The target was a GrpB family protein from Brachybacterium sp. P6-10-X1, possibly a single domain of it.

Target sequence: MVELQPHHEAWAGSFVHAADEASAVLGGRVDAIEHIGSTAVPGLLAKPIIDMAARAVEGADPFAMGEALEGLGCASHVTGPKNHAVYVRSAEARRTHILHVFSAEQWPHCNQRLFRDKLLQDEDARRRYQQLKEEIAGTTDGRAYTAAKSSLIQELLNDERESRGLPPVEAWDK

Starting nanobody sequence: QVQLQESGGGLVQAGGSLRLSCAASGNISSIAIRGWYRQAPGKEREFVAAIILIDTTEYADSVKGRFTISRDNAKNTVYLQMNSLKPEDTAVYYCASGAREYWGQGTQVTVSS

Here is the predicted structure of the unmutated complex.
Amino acid sequence: MVELQPHHEAWAGSFVHAADEASAVLGGRVDAIEHIGSTAVPGLLAKPIIDMAARAVEGADPFAMGEALEGLGCASHVTGPKNHAVYVRSAEARRTHILHVFSAEQWPHCNQRLFRDKLLQDEDARRRYQQLKEEIAGTTDGRAYTAAKSSLIQELLNDERESRGLPPVEAWDK
Amino acid sequence: QVQLQESGGGLVQAGGSLRLSCAASGNISSIAIRGWYRQAPGKEREFVAAIILIDTTEYADSVKGRFTISRDNAKNTVYLQMNSLKPEDTAVYYCASGAREYWGQGTQVTVSS
């Protein structure tokens, strides 16, 4: 079972190593890879799972990268979002990395990057998210936790979207 | 085969600045990511900064806001601008090509108080 850990300074280097591996096998099909998710936010509790976002070049299909990524131990996440591709690397039956691939059109406003930016820029948002994670550590009520977490995530994301002049979203799961 | 050559290290007072360079030569068409690592005496080598693909960058927490990585594609050179240097930044700095795991020889940076 993977549990929340304090922010680990080695996570940035782990991301770079994984980005290097992904770029090597994907070749020119992506032209940007960024660190996203809670491990990209210093001081934030996170599961030690490296979330990554990649921008597919014009003409490349984000959903057609599974074969290239297979050698890294990645598998397509078929139950994930339908509007962008997700690939999951696991070791010893635990997720270690998640790669989100977006089209070039989707990239500027993809919610994963907006939420990361909100947490990096807004200390109060970061403290609220951290406090919620702390409150749920060790709790057995997963449904109340999921509802509270989803509500906060949606509020914070929509605050960031408003600041950029974007319409709000009503149902987003990170 | 790729060769990486660092330069720009030296002795500087705390609060000062240095700019490191990493020139690449050889079969450089395979280089997608280039980064900087450092190793202080008695410590493990640690990540400092990387430039990824076109213009994406990543920094270690301890150097964010003080160090800037950049590149000049015409010269096949990556730079590390180090500002507001602290004694804790004293280390041998290594340039690395991530895709091929090539490393330079290292350049010493010493920050005096």
């Amino acid at each position: 079972m993977v549990e929340l850990q304090p922010h680990h300074e080695a996570w940035a280097g782990s991301f770079v190593h994984a980005a290097d591996e992904a770029s090597a096998v994907l070749g020119g099909r992506v032209d940007a890879i960024e660190h996203i998710g809670s491990t990209a936010v210093p001081g934030l509790l996170a599961k030690p799972i490296i979330d990554m976002a990649a921008r597919a070049v014009e003409g490349a299909d984000p959903f057609a990268m599974g074969e290239a990524l297979e050698g890294l131990g990645c598998a397509s996440h078929v139950t994930g979002p339908k509007n962008h591709a997700v690939y999951v690397r696991s070791a010893e039956a635990r997720r270690t990395h998640i790669l989100h691939v977006f089209s070039a059109e989707q990239w500027p406003h993809c919610n994963q990057r907006l939420f990361r930016d909100k947490l990096l820029q807004d200390e109060d948002a970061r403290r609220r998210y951290q406090q919620l994670k702390e409150e749920i550590a060790g709790t057995t009520d997963g449904r109340a936790y999921t509802a509270a977490k989803s509500s906060l995530i949606q509020e914070l994301l929509n605050d960031e979207r408003e600041s950029r002049g974007l319409p709000p979203v009503e149902a987003w799961d990170k | 085969q790729v060769q990486l050559q660092e330069s720009g290290g030296g002795l500087v007072q705390a609060g000062g600045s240095l700019r490191l360079s990493c020139a690449a030569s050889g079969n450089i068409s395979s280089i997608a990511i280039r980064g900087w690592y450092r190793q202080a005496p008695g410590k493990e080598r640690e990540f400092v900064a990387a430039i990824i693909l076109i213009d994406t960058t990543e920094y270690a927490d301890s150097v964010k806001g003080r160090f800037t990585i950049s590149r000049d594609n015409a010269k096949n050179t990556v730079y590390l601008q180090m500002n507001s240097l602290k004694p804790e930044d004293t280390a041998v700095y290594y340039c690395a090509s991530g895709a091929r795991e090539y490393w330079g020889q290292g350049t010493q940076v010493t920050v005096s108080s």

The site comprised a helix face running from target E9 to S23, the strand from D31 to H35, and loop residues H7, V30 and P42. Numbering is sequential along each chain and follows no antibody scheme. Binding was never measured; all structures and outcomes were computed predictions. Each round edited the parent, meaning the best design so far.

## Round 1: L53H

The edit was L to H at position 53 in binder CDR2, where leucine lay against target S23, V30, D31, A32 and I33. The calculation strongly disfavored it. No reliable pose emerged, suggesting that a polar ring suited this partly nonpolar patch between helix and strand poorly.

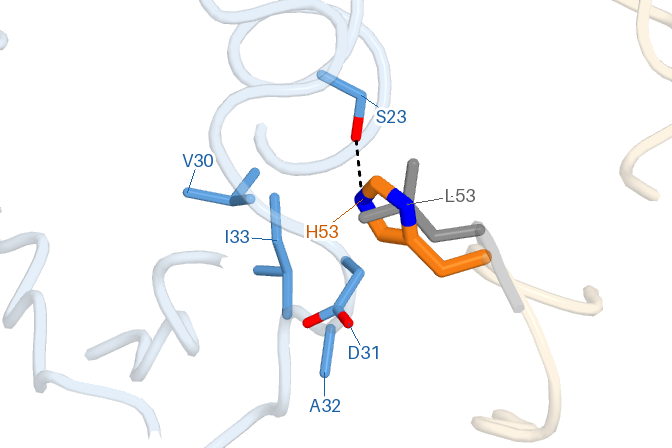
L53H with target S23 and V30 to I33, showing the old side chain in gray, the new in orange and target residues in blue. Only one of the repeated predictions is pictured each time, with dashes for its possible hydrogen bonds; the description keeps to bonds found in a majority of the models.

## Round 2: L53P

The same leucine, spanning target S23 and V30 to I33, was edited again: L to P at position 53. This was expected to hurt greatly. The binder could not be placed with confidence, perhaps because proline lacked leucine's reach and constrained the loop.

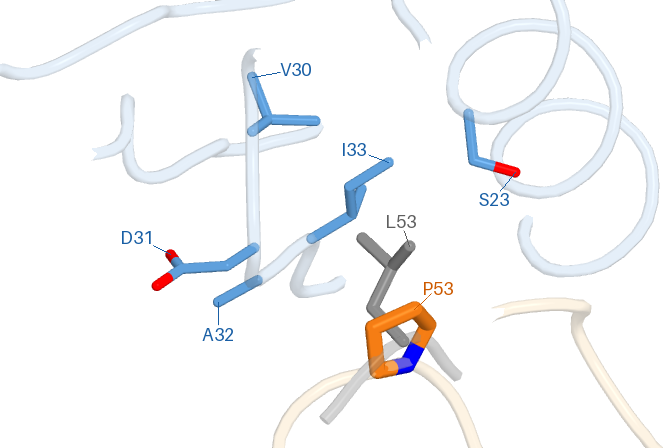
L53P laid onto the parent's pose, with target S23 and V30 to I33.

## Round 3: A99V

In CDR3, A to V at position 99 replaced an alanine whose backbone hydrogen-bonded to target D20. The edit was expected to enhance affinity and entered the parent. Valine kept that bond and also packed against D20, so its extra methyl groups probably filled unused space.

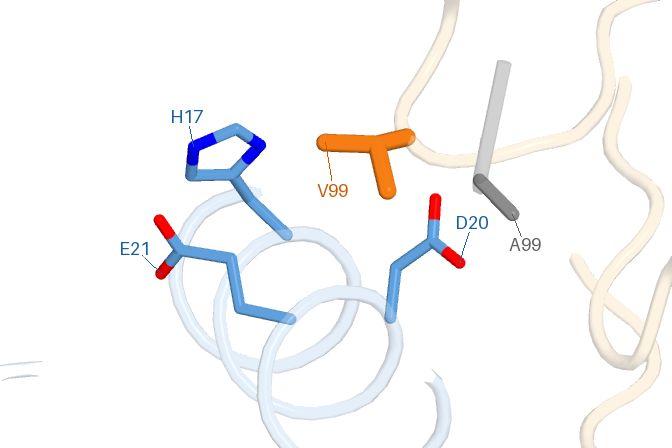
A99V beside target H17, D20 and E21.

## Round 4: E58Y

Next came E to Y at position 58 in CDR2. Glutamate had contacted target A12, F15 and V16 and hydrogen-bonded to H35. Tyrosine was heavily disfavored by the calculation. The pose became uncertain, possibly because a bulky, neutral ring could not reproduce the carboxylate's bond to histidine.

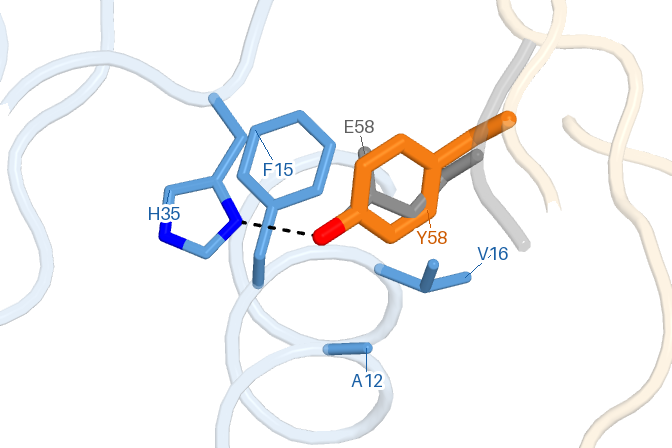
E58Y with target A12, F15, V16 and H35.

## Round 5: R100D

R to D at position 100 reversed the charge of a CDR3 residue that only grazed target H17 and D20. It was expected to help and was carried forward. Aspartate merely brushed H17, so direct contacts did not explain the gain.

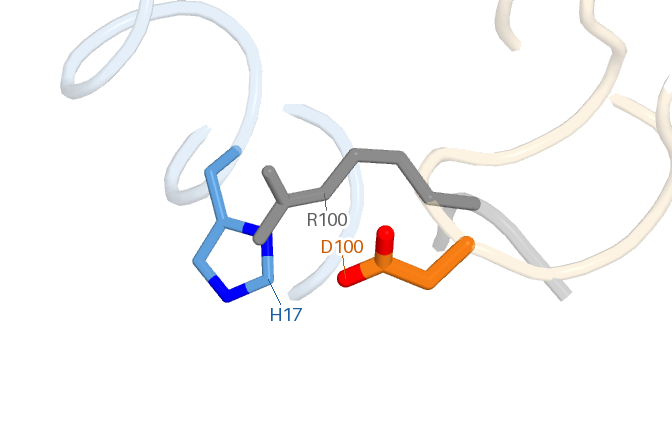
R100D near target H17.

## Round 6: Y59D

The edit was Y to D at position 59 in CDR2, where tyrosine had only marginal contact with target A12. A large reduction in affinity was expected. Aspartate made the same faint contact, hinting that tyrosine mattered within the nanobody itself.

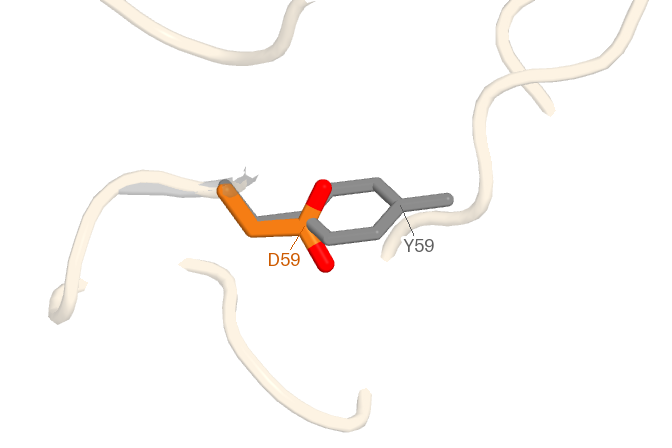
Y59D, with no target residue close enough to draw.

## Round 7: Y59V

Y to V at position 59 put a small nonpolar residue in place of the tyrosine skimming target A12. The calculation disfavored it by a wide margin. Contact with A12 stayed slight, while binder E46 came near target E9. Those like charges may have repelled, though lost support for CDR2 would better account for both edits here.

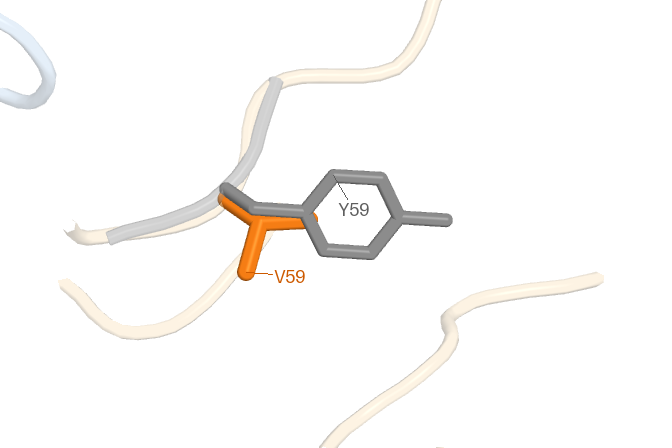
Y59V, with no target residue in drawing range.

## Round 8: Y59W

Y to W at position 59 offered a larger aromatic ring at the same fringe near target A12. It was expected to hurt substantially. Tryptophan also scarcely reached A12. Target contacts explained none of the three losses, and tyrosine's particular shape may have braced the binder.

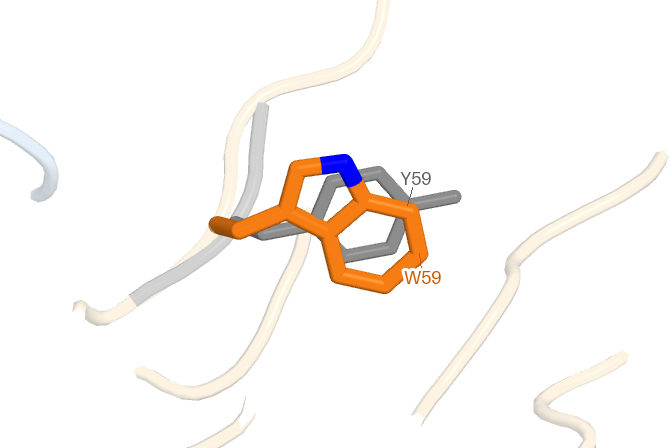
Y59W, with no target residue near enough to show.

## Round 9: L53M

L to M at position 53 kept a hydrophobic residue where leucine met target S23 and V30 to I33. The edit was expected to reduce affinity sharply. Methionine reached the same residues, so the contacts alone gave no reason. Together with histidine and proline, it suggested a need for leucine's branched shape.

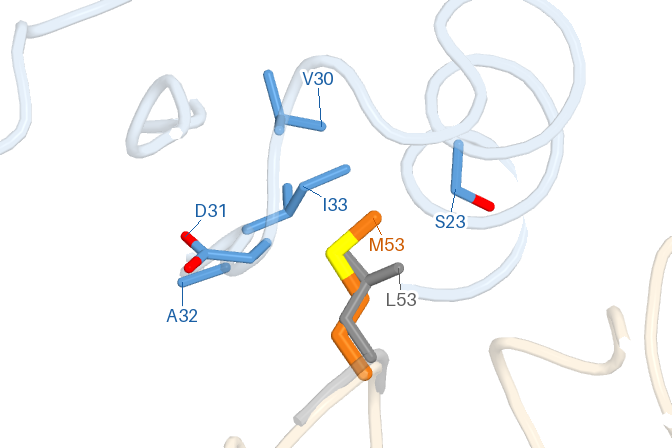
L53M against target S23 and V30 to I33.

## Round 10: I33T

In binder CDR1, I to T at position 33 replaced an isoleucine resting on target V16, A19 and D20. The calculation favored it, and it joined V99 and D100 in the parent. Threonine gave up V16 and A19 but stayed against D20 and hydrogen-bonded to it, while binder I52 picked up target V16. A hydroxyl probably suited the carboxylate better than a hydrocarbon had.

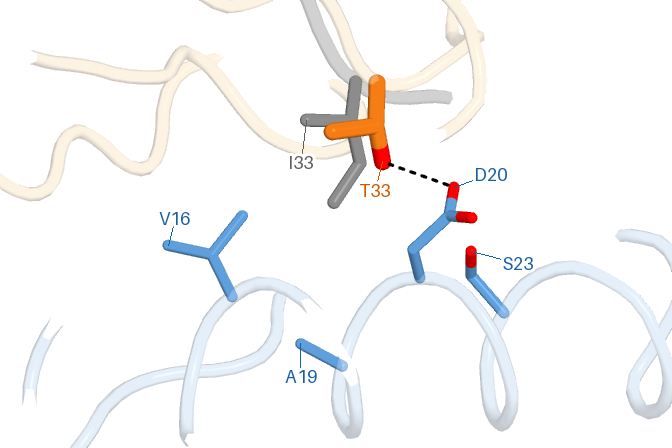
Binder I33T with target V16, A19, D20 and S23.

## Round 11: G98K

G to K at position 98 added a positive side chain where CDR3 glanced off target D20. The calculation was essentially indifferent, and the parent kept glycine. Lysine hardly touched D20 either, so the opposite charges apparently formed no useful pair.

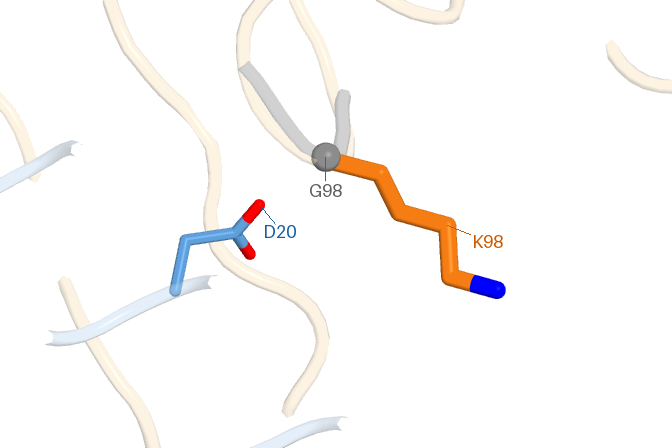
G98K near target D20.

## Round 12: T56I

The edit was T to I at position 56 in CDR2. Threonine had lain against target I33 and E34 and hydrogen-bonded to the backbone of that I33. Isoleucine was strongly disfavored by the calculation. The binder adopted a different pose in which I56 had no consistent target contact. The lost hydroxyl had probably helped fasten CDR2 to the strand.

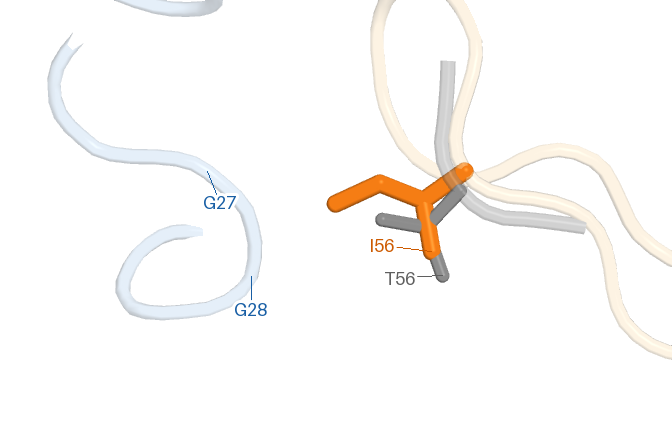
T56I with target G27 and G28, the parent laid onto the new pose.

## Round 13: E58F

E to F at position 58 replaced the glutamate that bonded to target H35 and touched A12, F15 and V16. Affinity was expected to fall steeply. As with tyrosine, no dependable pose was found, again pointing to excess bulk or the lost hydrogen bond.

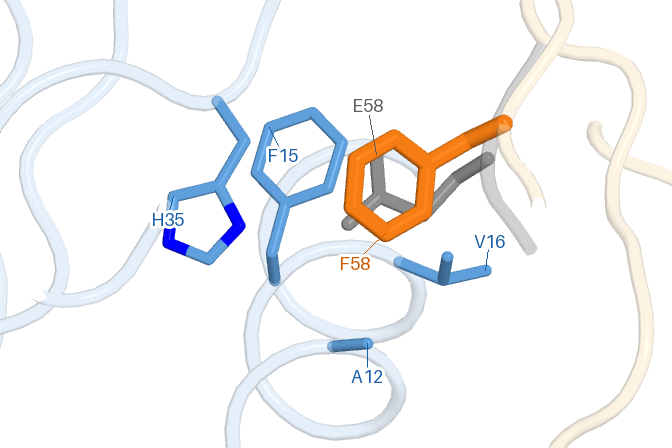
E58F with target A12, F15, V16 and H35.

## Round 14: A50M

A to M at position 50 lengthened a CDR2 side chain that sat against target V16. This was expected to hurt badly. The complex could not be modelled confidently, probably because the space against the helix held little more than a methyl group.

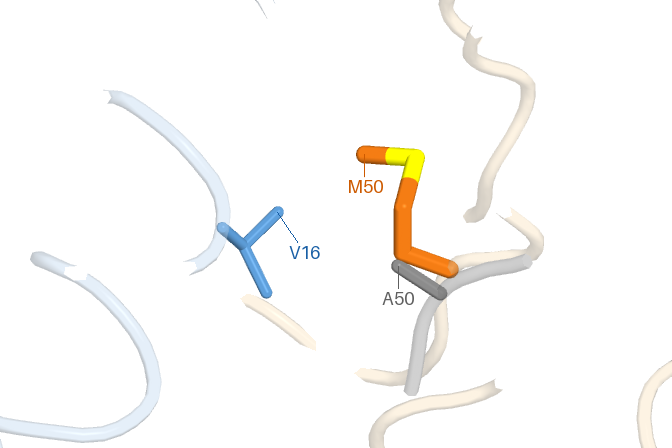
A50M facing target V16.

## Round 15: V99T

V to T at position 99 introduced a hydroxyl where the parent's valine now contacted target H17 and D20. Little change in affinity was expected, and valine stayed. Threonine touched V16 and D20, hydrogen-bonded to H17 and made a backbone bond to D20. The polar contacts may only have repaid the cost of taking the hydroxyl out of water.

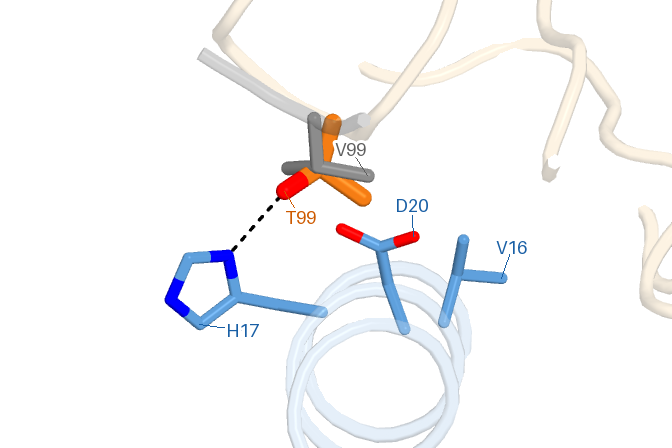
V99T with target V16, H17 and D20.

## Round 16: V99R

V to R at position 99 put a long, positive side chain where valine met target H17 and D20. The calculation disfavored it. Arginine lay along D20 and E21 with a backbone bond to D20, but lost H17. Despite the acidic neighbors, a compact branched residue seemed to fit better.

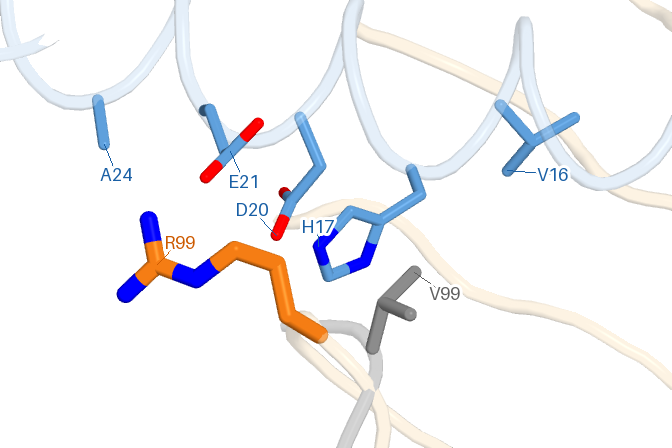
V99R with target V16, H17, D20, E21 and A24.

## What the predictions favored

The best design came from round 10 and carried A99V, R100D and I33T. The calculation favored it strongly over the start.

Final sequence: QVQLQESGGGLVQAGGSLRLSCAASGNISSIATRGWYRQAPGKEREFVAAIILIDTTEYADSVKGRFTISRDNAKNTVYLQMNSLKPEDTAVYYCASGVDEYWGQGTQVTVSS

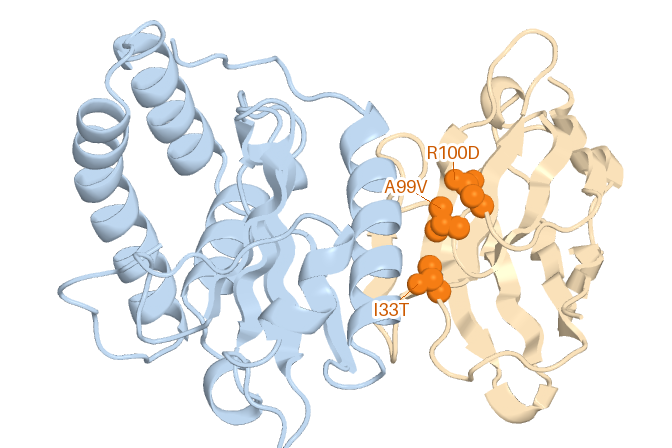
The final complex, with the target pale blue, the binder pale orange and the side chains changed by I33T, A99V and R100D as orange spheres.

Binder CDR2 carried most of the modelled interface. The predictions favored leucine at 53 between helix and strand, threonine at 56 bonding to the strand backbone, glutamate at 58 bonding to target H35, and a small residue at 50 against target V16. Binder F47, I52, I54 and D61 also made contacts but were never varied.

Around target D20, the predictions favored a small hydrogen-bond donor at binder position 33 and valine or threonine at 99. They also preferred aspartate to arginine at 100 and called for keeping Y59, although neither position made much contact. Adding positive charge to CDR3 brought no predicted benefit. The edits to avoid were aromatic rings at 58, bulk at 50, loss of the hydroxyl at 56, and replacement of L53 or Y59, even by chemically similar residues.